The binder, an 87-residue miniprotein, covered a patch of β-strands and adjoining loops on a putative pterin-4-alpha-carbinolamine dehydratase from Candidatus Peregrinibacteria. However plausible, the structures and binding effects described here were computed, not measured.

Target sequence: MDDLSKKKCKPCEGGVAAMTPEAVEAMLREVKDWKTDIAATTIAKTFQFGDFQDAIVFTNKVARIAEEENHHPDIFIHKYRNVTISLNTHAIGGLSENDFIMAAKIDGLVERPEIMMV

Starting binder sequence: NSPNLRGQIRELLEILAELEEERAEAVEAAEEPNVELFLIGKNQERIRRILEAGEDDTDVAEIRRILRLLREQLRRIEREQEERRRQ

Predicted complex (target, then binder):
């Protein structure tokens, strides 16, 4: 499976079927600790930070990716230091590859070890 | 839109309301954010919109199946919360 974080989101036109639960399960293996609902129509993950400022910084980074990809998650900041990101493709009433591309890019915001030497 | 369909939609809305209350209690009891409870809420919002629209092609059998699964999921979460409080 290719690295999802390197892909570009594509416009999702109406009339295209949402991913099946089986396809969703397979794609969930390509992202880190994201969960789906029983109907496989939404994926979500909660990120926890040390303080409110870090949660806001993360949120702004997510917003930048969403604007670049023209695919926008729901963002819910709660209990001051928690951010729940929720993804779906409204036009098809379910999940598309775009949702998983976004999830992979968002995972990269918190999982970028600094590599000083190769 | 048959009288049987309208009656089933009303019944499912009552079941949904009970589950929405149970979820709200579980969210309030949670010490940390719970992604499963968040996702249950998203399903309930979608189901409510479908039932309130009341269209002729509403799949009441599928909605009833999903509500049963959500109830089982909520009951498990409640048991896990109770076990954590005892530790």
């Amino acid at each position: 499976m290719d690295d999802l974080s390197k892909k570009k989101c594509k416009p999702c036109e109406g009339g295209v079927a949402a991913m099946t639960p089986e396809a969703v399960e397979a794609m969930l293996r390509e992202v880190k600790d994201w969960k789906t609902d029983i109907a496989a129509t939404t994926i979500a993950k909660t990120f926890q930070f040390g303080d409110f400022q870090d949660a806001i910084v993360f949120t702004n980074k997510v917003a930048r990716i969403a604007e670049e990809e023209n695919h926008h998650p729901d963002i819910f900041i709660h209990k001051y230091r928690n951010v729940t990101i929720s993804l779906n493709t409204h036009a098809i009433g379910g999940l598309s590859e775009n949702d998983f591309i976004m999830a992979a890019k968002i995972d990269g915001l918190v999982e970028r070890p600094e590599i000083m030497m190769v | 839109n048959s009288p049987n369909l309208r009656g089933q939609i009303r019944e499912l809305l009552e079941i949904l309301a009970e589950l929405e209350e149970e979820r709200a209690e579980a969210v309030e009891a949670a010490e940390e954010p719970n992604v499963e409870l968040f996702l249950i809420g998203k399903n309930q919002e979608r189901i409510r919109r479908i039932l309130e629209a009341g269209e002729d092609d509403t799949d009441v059998a599928e909605i009833r199946r999903i509500l049963r699964l959500l109830r089982e999921q909520l009951r498990r979460i409640e048991r896990e919360q109770e076990e954590r409080r005892r530790q």

Helix 2 of the binder supplied most of the initial contacts, through V35, F38, L39, K42, N43 and R46. The preceding loop reached target Q48, H78, K79 and N82, while helix 3 rested against target I38. Each step was made from, and compared with, the best design so far.

Step 1, F38Y/L70Q, strengthened the modelled interaction and was carried forward. Binder Y38 kept the phenylalanine's packing against target A44, F76, T84 and S86 and added a hydrogen bond to S86, whereas binder Q70 only grazed target I38, where the leucine had packed. The new hydroxyl plausibly suited this partly polar strand surface, although neither substitution was tested alone.

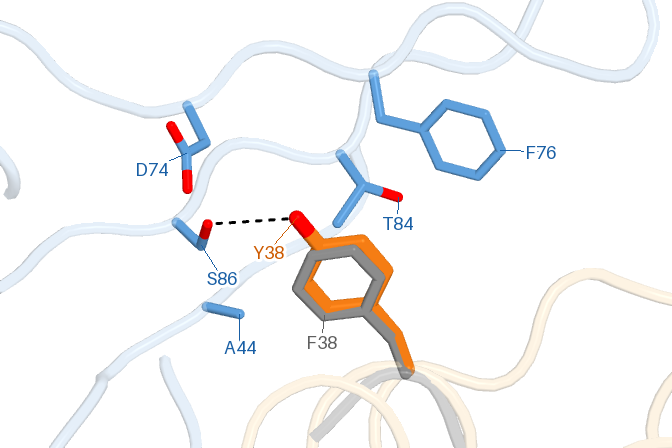
F38Y beside target A44, F76, T84 and S86, with the old side chain gray, the new one orange and target residues blue. The close-ups each come from a single predicted structure, whose polar contacts are dashed; only those that persist from model to model count as bonds in the text.

In step 2, L39I made the modelled interaction far weaker. Binder L39 had nestled among target K35, T36, D37, T42, I43 and A44; with isoleucine, the binder could not be placed reliably. Because the two side chains are hydrophobic isomers, the loss suggested a requirement for shape.

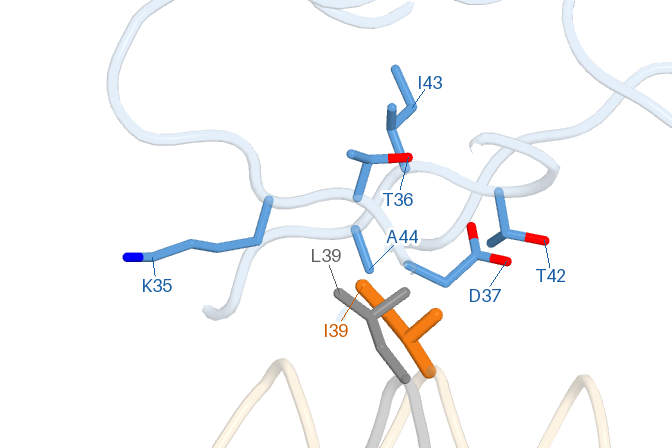
L39I with target K35, T36, D37, T42, I43 and A44.

Y38T, in step 3, greatly weakened the modelled interaction and left the binding geometry uncertain. Threonine retained a hydroxyl but was probably too short to replace a ring that had spanned target A44, F76 and T84 while hydrogen-bonding to S86.

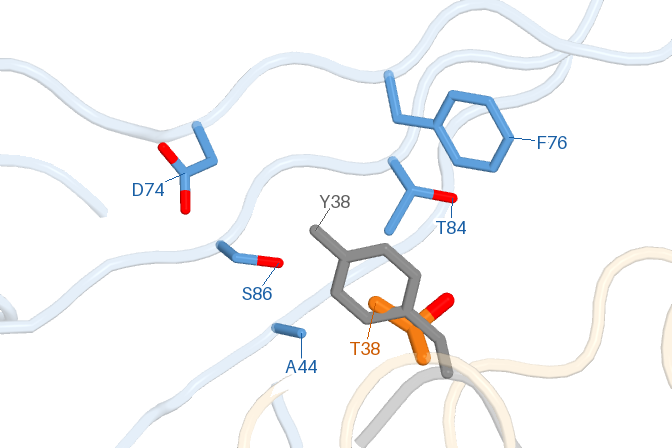
Y38T with target A44, F76, T84 and S86.

Step 4 combined V35Y/I66L, and the modelled interaction became much weaker. Binder V35 had lain against target K35, A44, K45 and T46, while binder I66 had only brushed target I38 and A39. No dependable arrangement emerged for the variant. Crowding by the large tyrosine was a reasonable explanation, but a contribution from I66L could not be excluded.

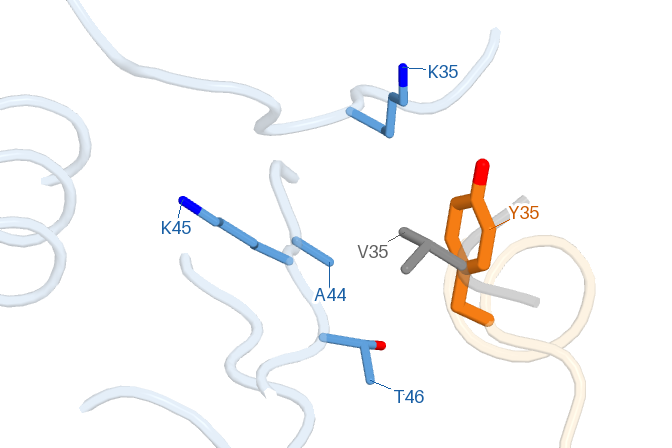
V35Y with target K35, A44, K45 and T46.

With K42G in step 5, the modelled interaction weakened. The lysine had formed a salt bridge with target D74, and glycine made no persistent contact. Loss of the charge pair probably mattered, and glycine may also have loosened helix 2.

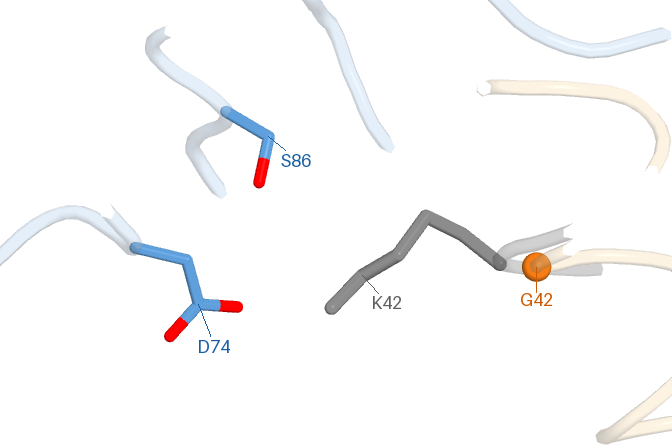
K42G near target D74 and S86.

Step 6, Q44N, gave a stronger modelled interaction and was kept alongside F38Y/L70Q. Neither amide side chain touched the target consistently, so direct contacts did not explain the gain. Nearby, binder R46 acquired a hydrogen bond to target T41, which may have reflected an indirect adjustment of the helix.

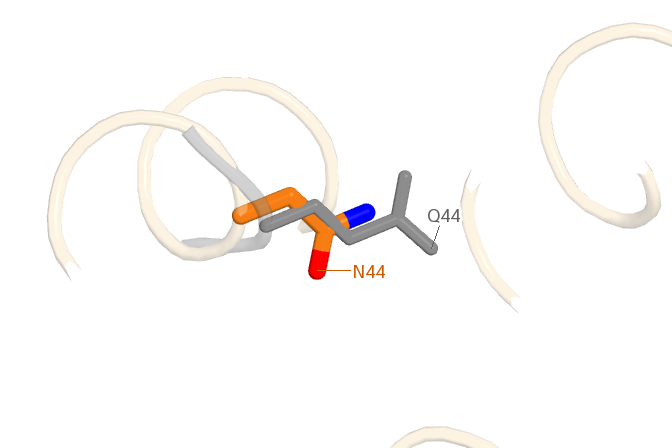
Q44N on the binder, with no target residue close enough to be drawn.

Y38P followed in step 7 and left the modelled interaction far weaker. The substitution removed the ring that had covered target A44, F76 and T84, together with the hydroxyl bonded to target S86, and the binder's position became unclear. Proline, which lacks a backbone amide hydrogen, may additionally have distorted helix 2.

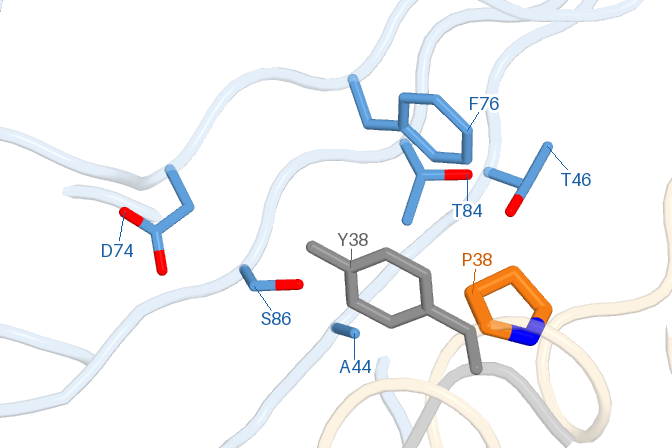
Y38P with target A44, F76, T84 and S86.

In step 8, P33N/V35H sharply weakened the modelled interaction. Binder P33 had rested on target H78 and N82, and binder V35 on target A44, K45 and T46; the variant had no well-defined placement. Either a more flexible loop or a larger, more polar side chain at position 35 could have been responsible.

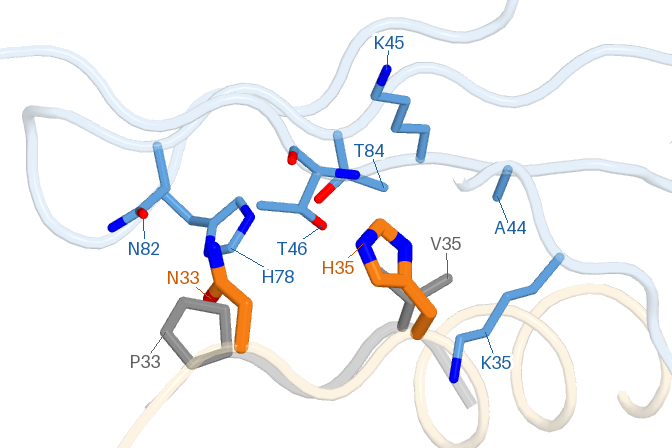
P33N/V35H laid onto the earlier design's pose, beside target A44, K45, T46, H78 and N82.

The step 9 pair, P33E/L39R, also produced a much weaker modelled interaction. No trustworthy complex was obtained. Charged side chains had replaced both the proline against target H78 and N82 and the leucine against target K35–D37 and T42–A44. Accommodating a long, charged arginine at the leucine site was probably costly, although its effect was not isolated.

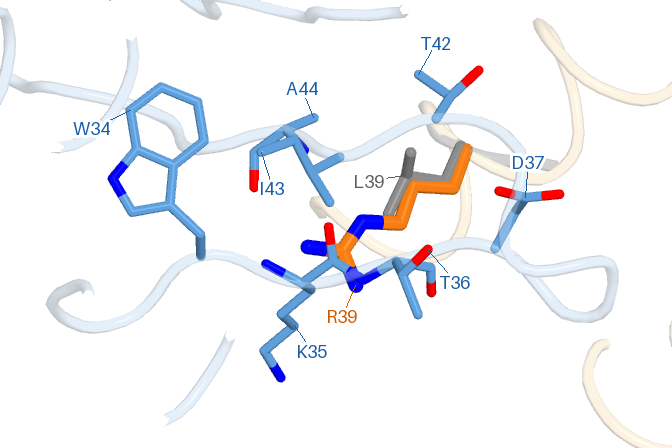
L39R laid onto the earlier design's pose, among target W34–D37 and T42–A44.

Step 10 introduced E36Y/N43L, which strengthened the modelled interaction and joined the best design so far. Binder E36 had scarcely reached target K35, whereas Y36 packed against it. Binder N43 had by then only skimmed target D37, A39 and T41, whereas L43 settled against D37 and A39. Elsewhere, binder R46 exchanged its hydrogen bond to target T41 for packing and a backbone hydrogen bond at target G93, and binder V35 lost its packing on target T46. Added nonpolar contact along the target loop may have explained the gain, but neither substitution could be credited separately.

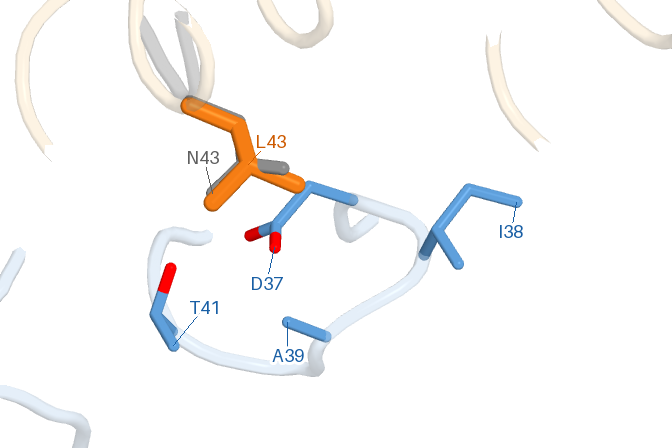
N43L with target D37, I38, A39 and T41.

After K42R/Q73R in step 11, the modelled interaction was essentially unchanged, and the pair was not retained. Binder R42 preserved the salt bridge with target D74. Binder R73 packed against target I38, which the glutamine had hardly touched, and hydrogen-bonded to the backbone of target T36; binder L43 also gained contact with I38. These extra contacts brought no clear predicted benefit.

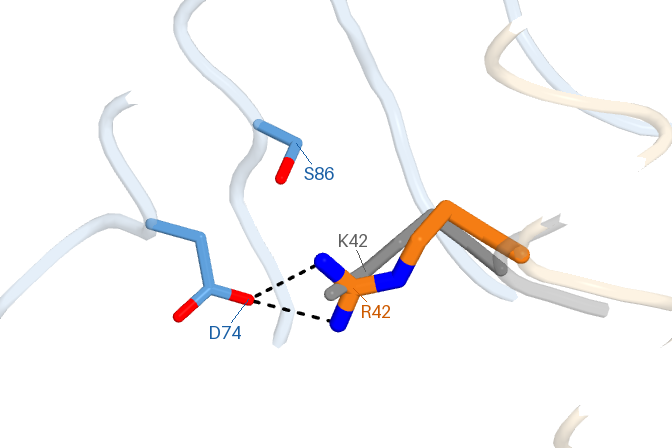
K42R near target D74 and S86.

Y38G/Q70M, in step 12, weakened the modelled interaction severely. Binder Y38 had covered target A44, F76, T84 and S86, and binder Q70 had come to rest against target I38, but the variant could not be positioned with confidence. Loss of the ring was the likelier cause, given the single substitutions Y38T and Y38P.

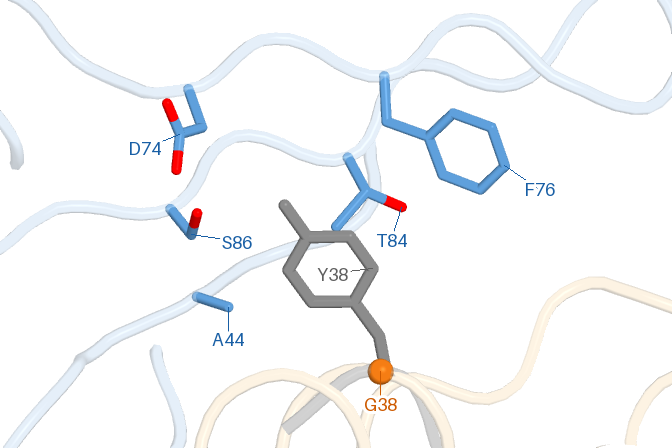
Y38G laid onto the earlier design's pose, beside target A44, F76, T84 and S86.

Step 13, V35A/L43V, yielded a far weaker modelled interaction. Both substitutions shortened nonpolar side chains, one facing target K35, A44 and K45 and the other target D37 and A39. Incomplete filling of these sites was a possible cause, though there was no reliable structure in which to check it.

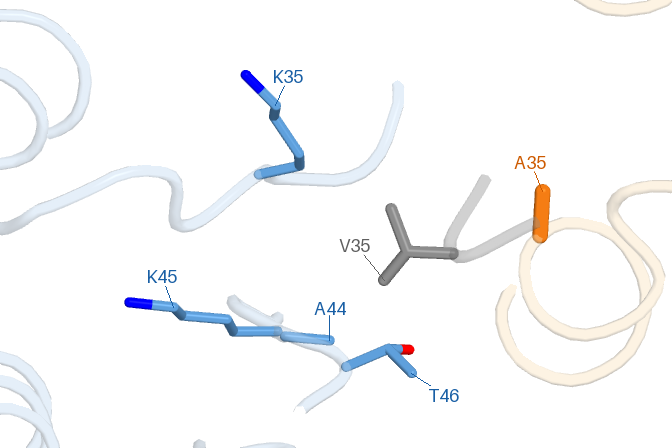
V35A laid onto the earlier design's pose, beside target K35, A44, K45 and T46.

In step 14, K42R/Q73E made the modelled interaction weaker. Binder R42 again paired with target D74, while binder E73 lost the glutamine's marginal contact with target I38. The comparison with step 11, which shared K42R, pointed to glutamate being less suitable than arginine at position 73, perhaps because the facing target loop carried the acidic D37.

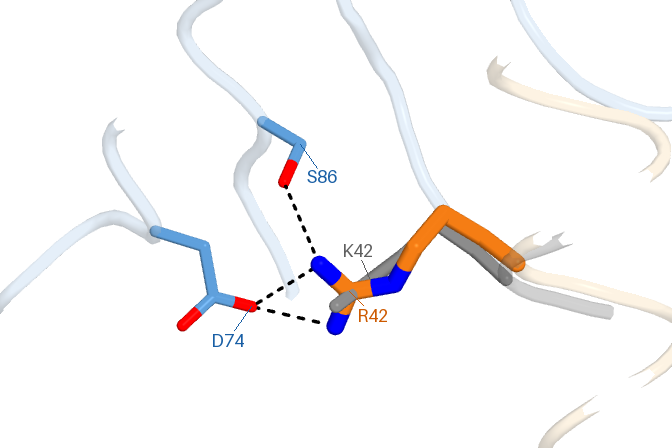
K42R with target D74 and S86.

L39V, in step 15, greatly weakened the modelled interaction. Valine still touched target T36 and D37 but no longer reached K35, T42 or A44. The binder loop also lost the backbone hydrogen bond from A30 to target K79 and the packing of P33 on target N82. Together with L39I, this suggested that the site favored leucine's reach and shape over β-branched side chains, which are also less suited to helices.

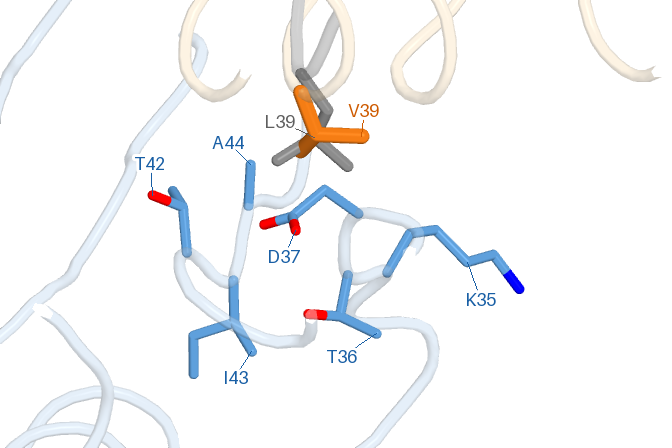
L39V with target K35, T36, D37, T42, I43 and A44.

With K42Y in step 16, the modelled interaction became weaker. The tyrosine packed against target T42, D74 and S86, replacing the salt bridge to D74 with a hydrogen bond. Binder Y38 gained contact with target H78, and binder L39 with target I43, but Y38 lost its packing on target A44 and T84 and its hydrogen bond to S86. The new ring thus appeared both to sacrifice the charge pair and to displace its neighbor.

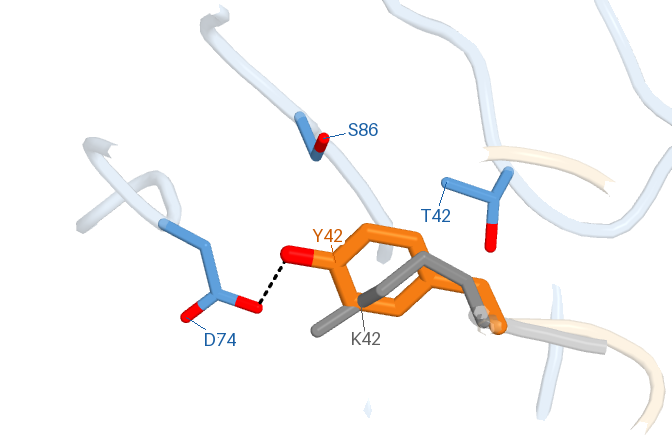
K42Y with target T42, D74 and S86.

The best design overall was that of step 10, which carried E36Y/F38Y/N43L/Q44N/L70Q. Its interface was predicted with confidence, and its modelled interaction was far stronger than that of the starting design.

Final binder sequence: NSPNLRGQIRELLEILAELEEERAEAVEAAEEPNVYLYLIGKLNERIRRILEAGEDDTDVAEIRRILRLQREQLRRIEREQEERRRQ

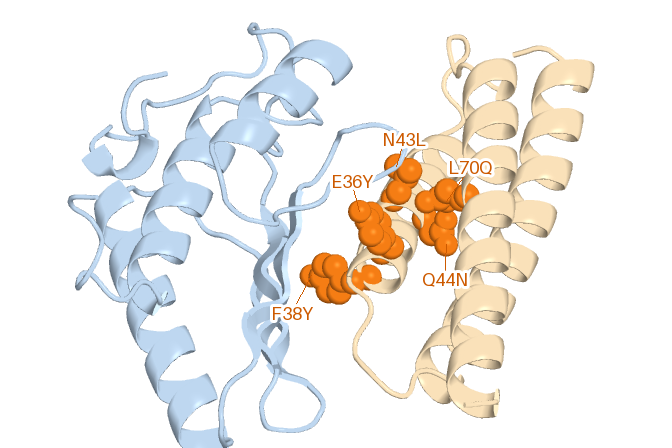
The final complex, with the target pale blue, the binder pale orange and side chains that differ from the start shown as orange spheres.

Overall, the predictions favored an interface carried by binder helix 2. They called for an aromatic ring at position 38, probably best a tyrosine bonded to target S86; leucine at 39, against target K35–D37, T42 and A44; and a positive charge at 42, opposite target D74. Less directly, paired substitutions supported proline at binder position 33, valine at 35, tyrosine at 36 and leucine at 43, while asparagine at 44 helped without a steady contact of its own. The predictions disfavored removing the ring at 38, β-branching at 39, and glycine or tyrosine at 42, and more tentatively a change of size at 35 or a negative charge at 73.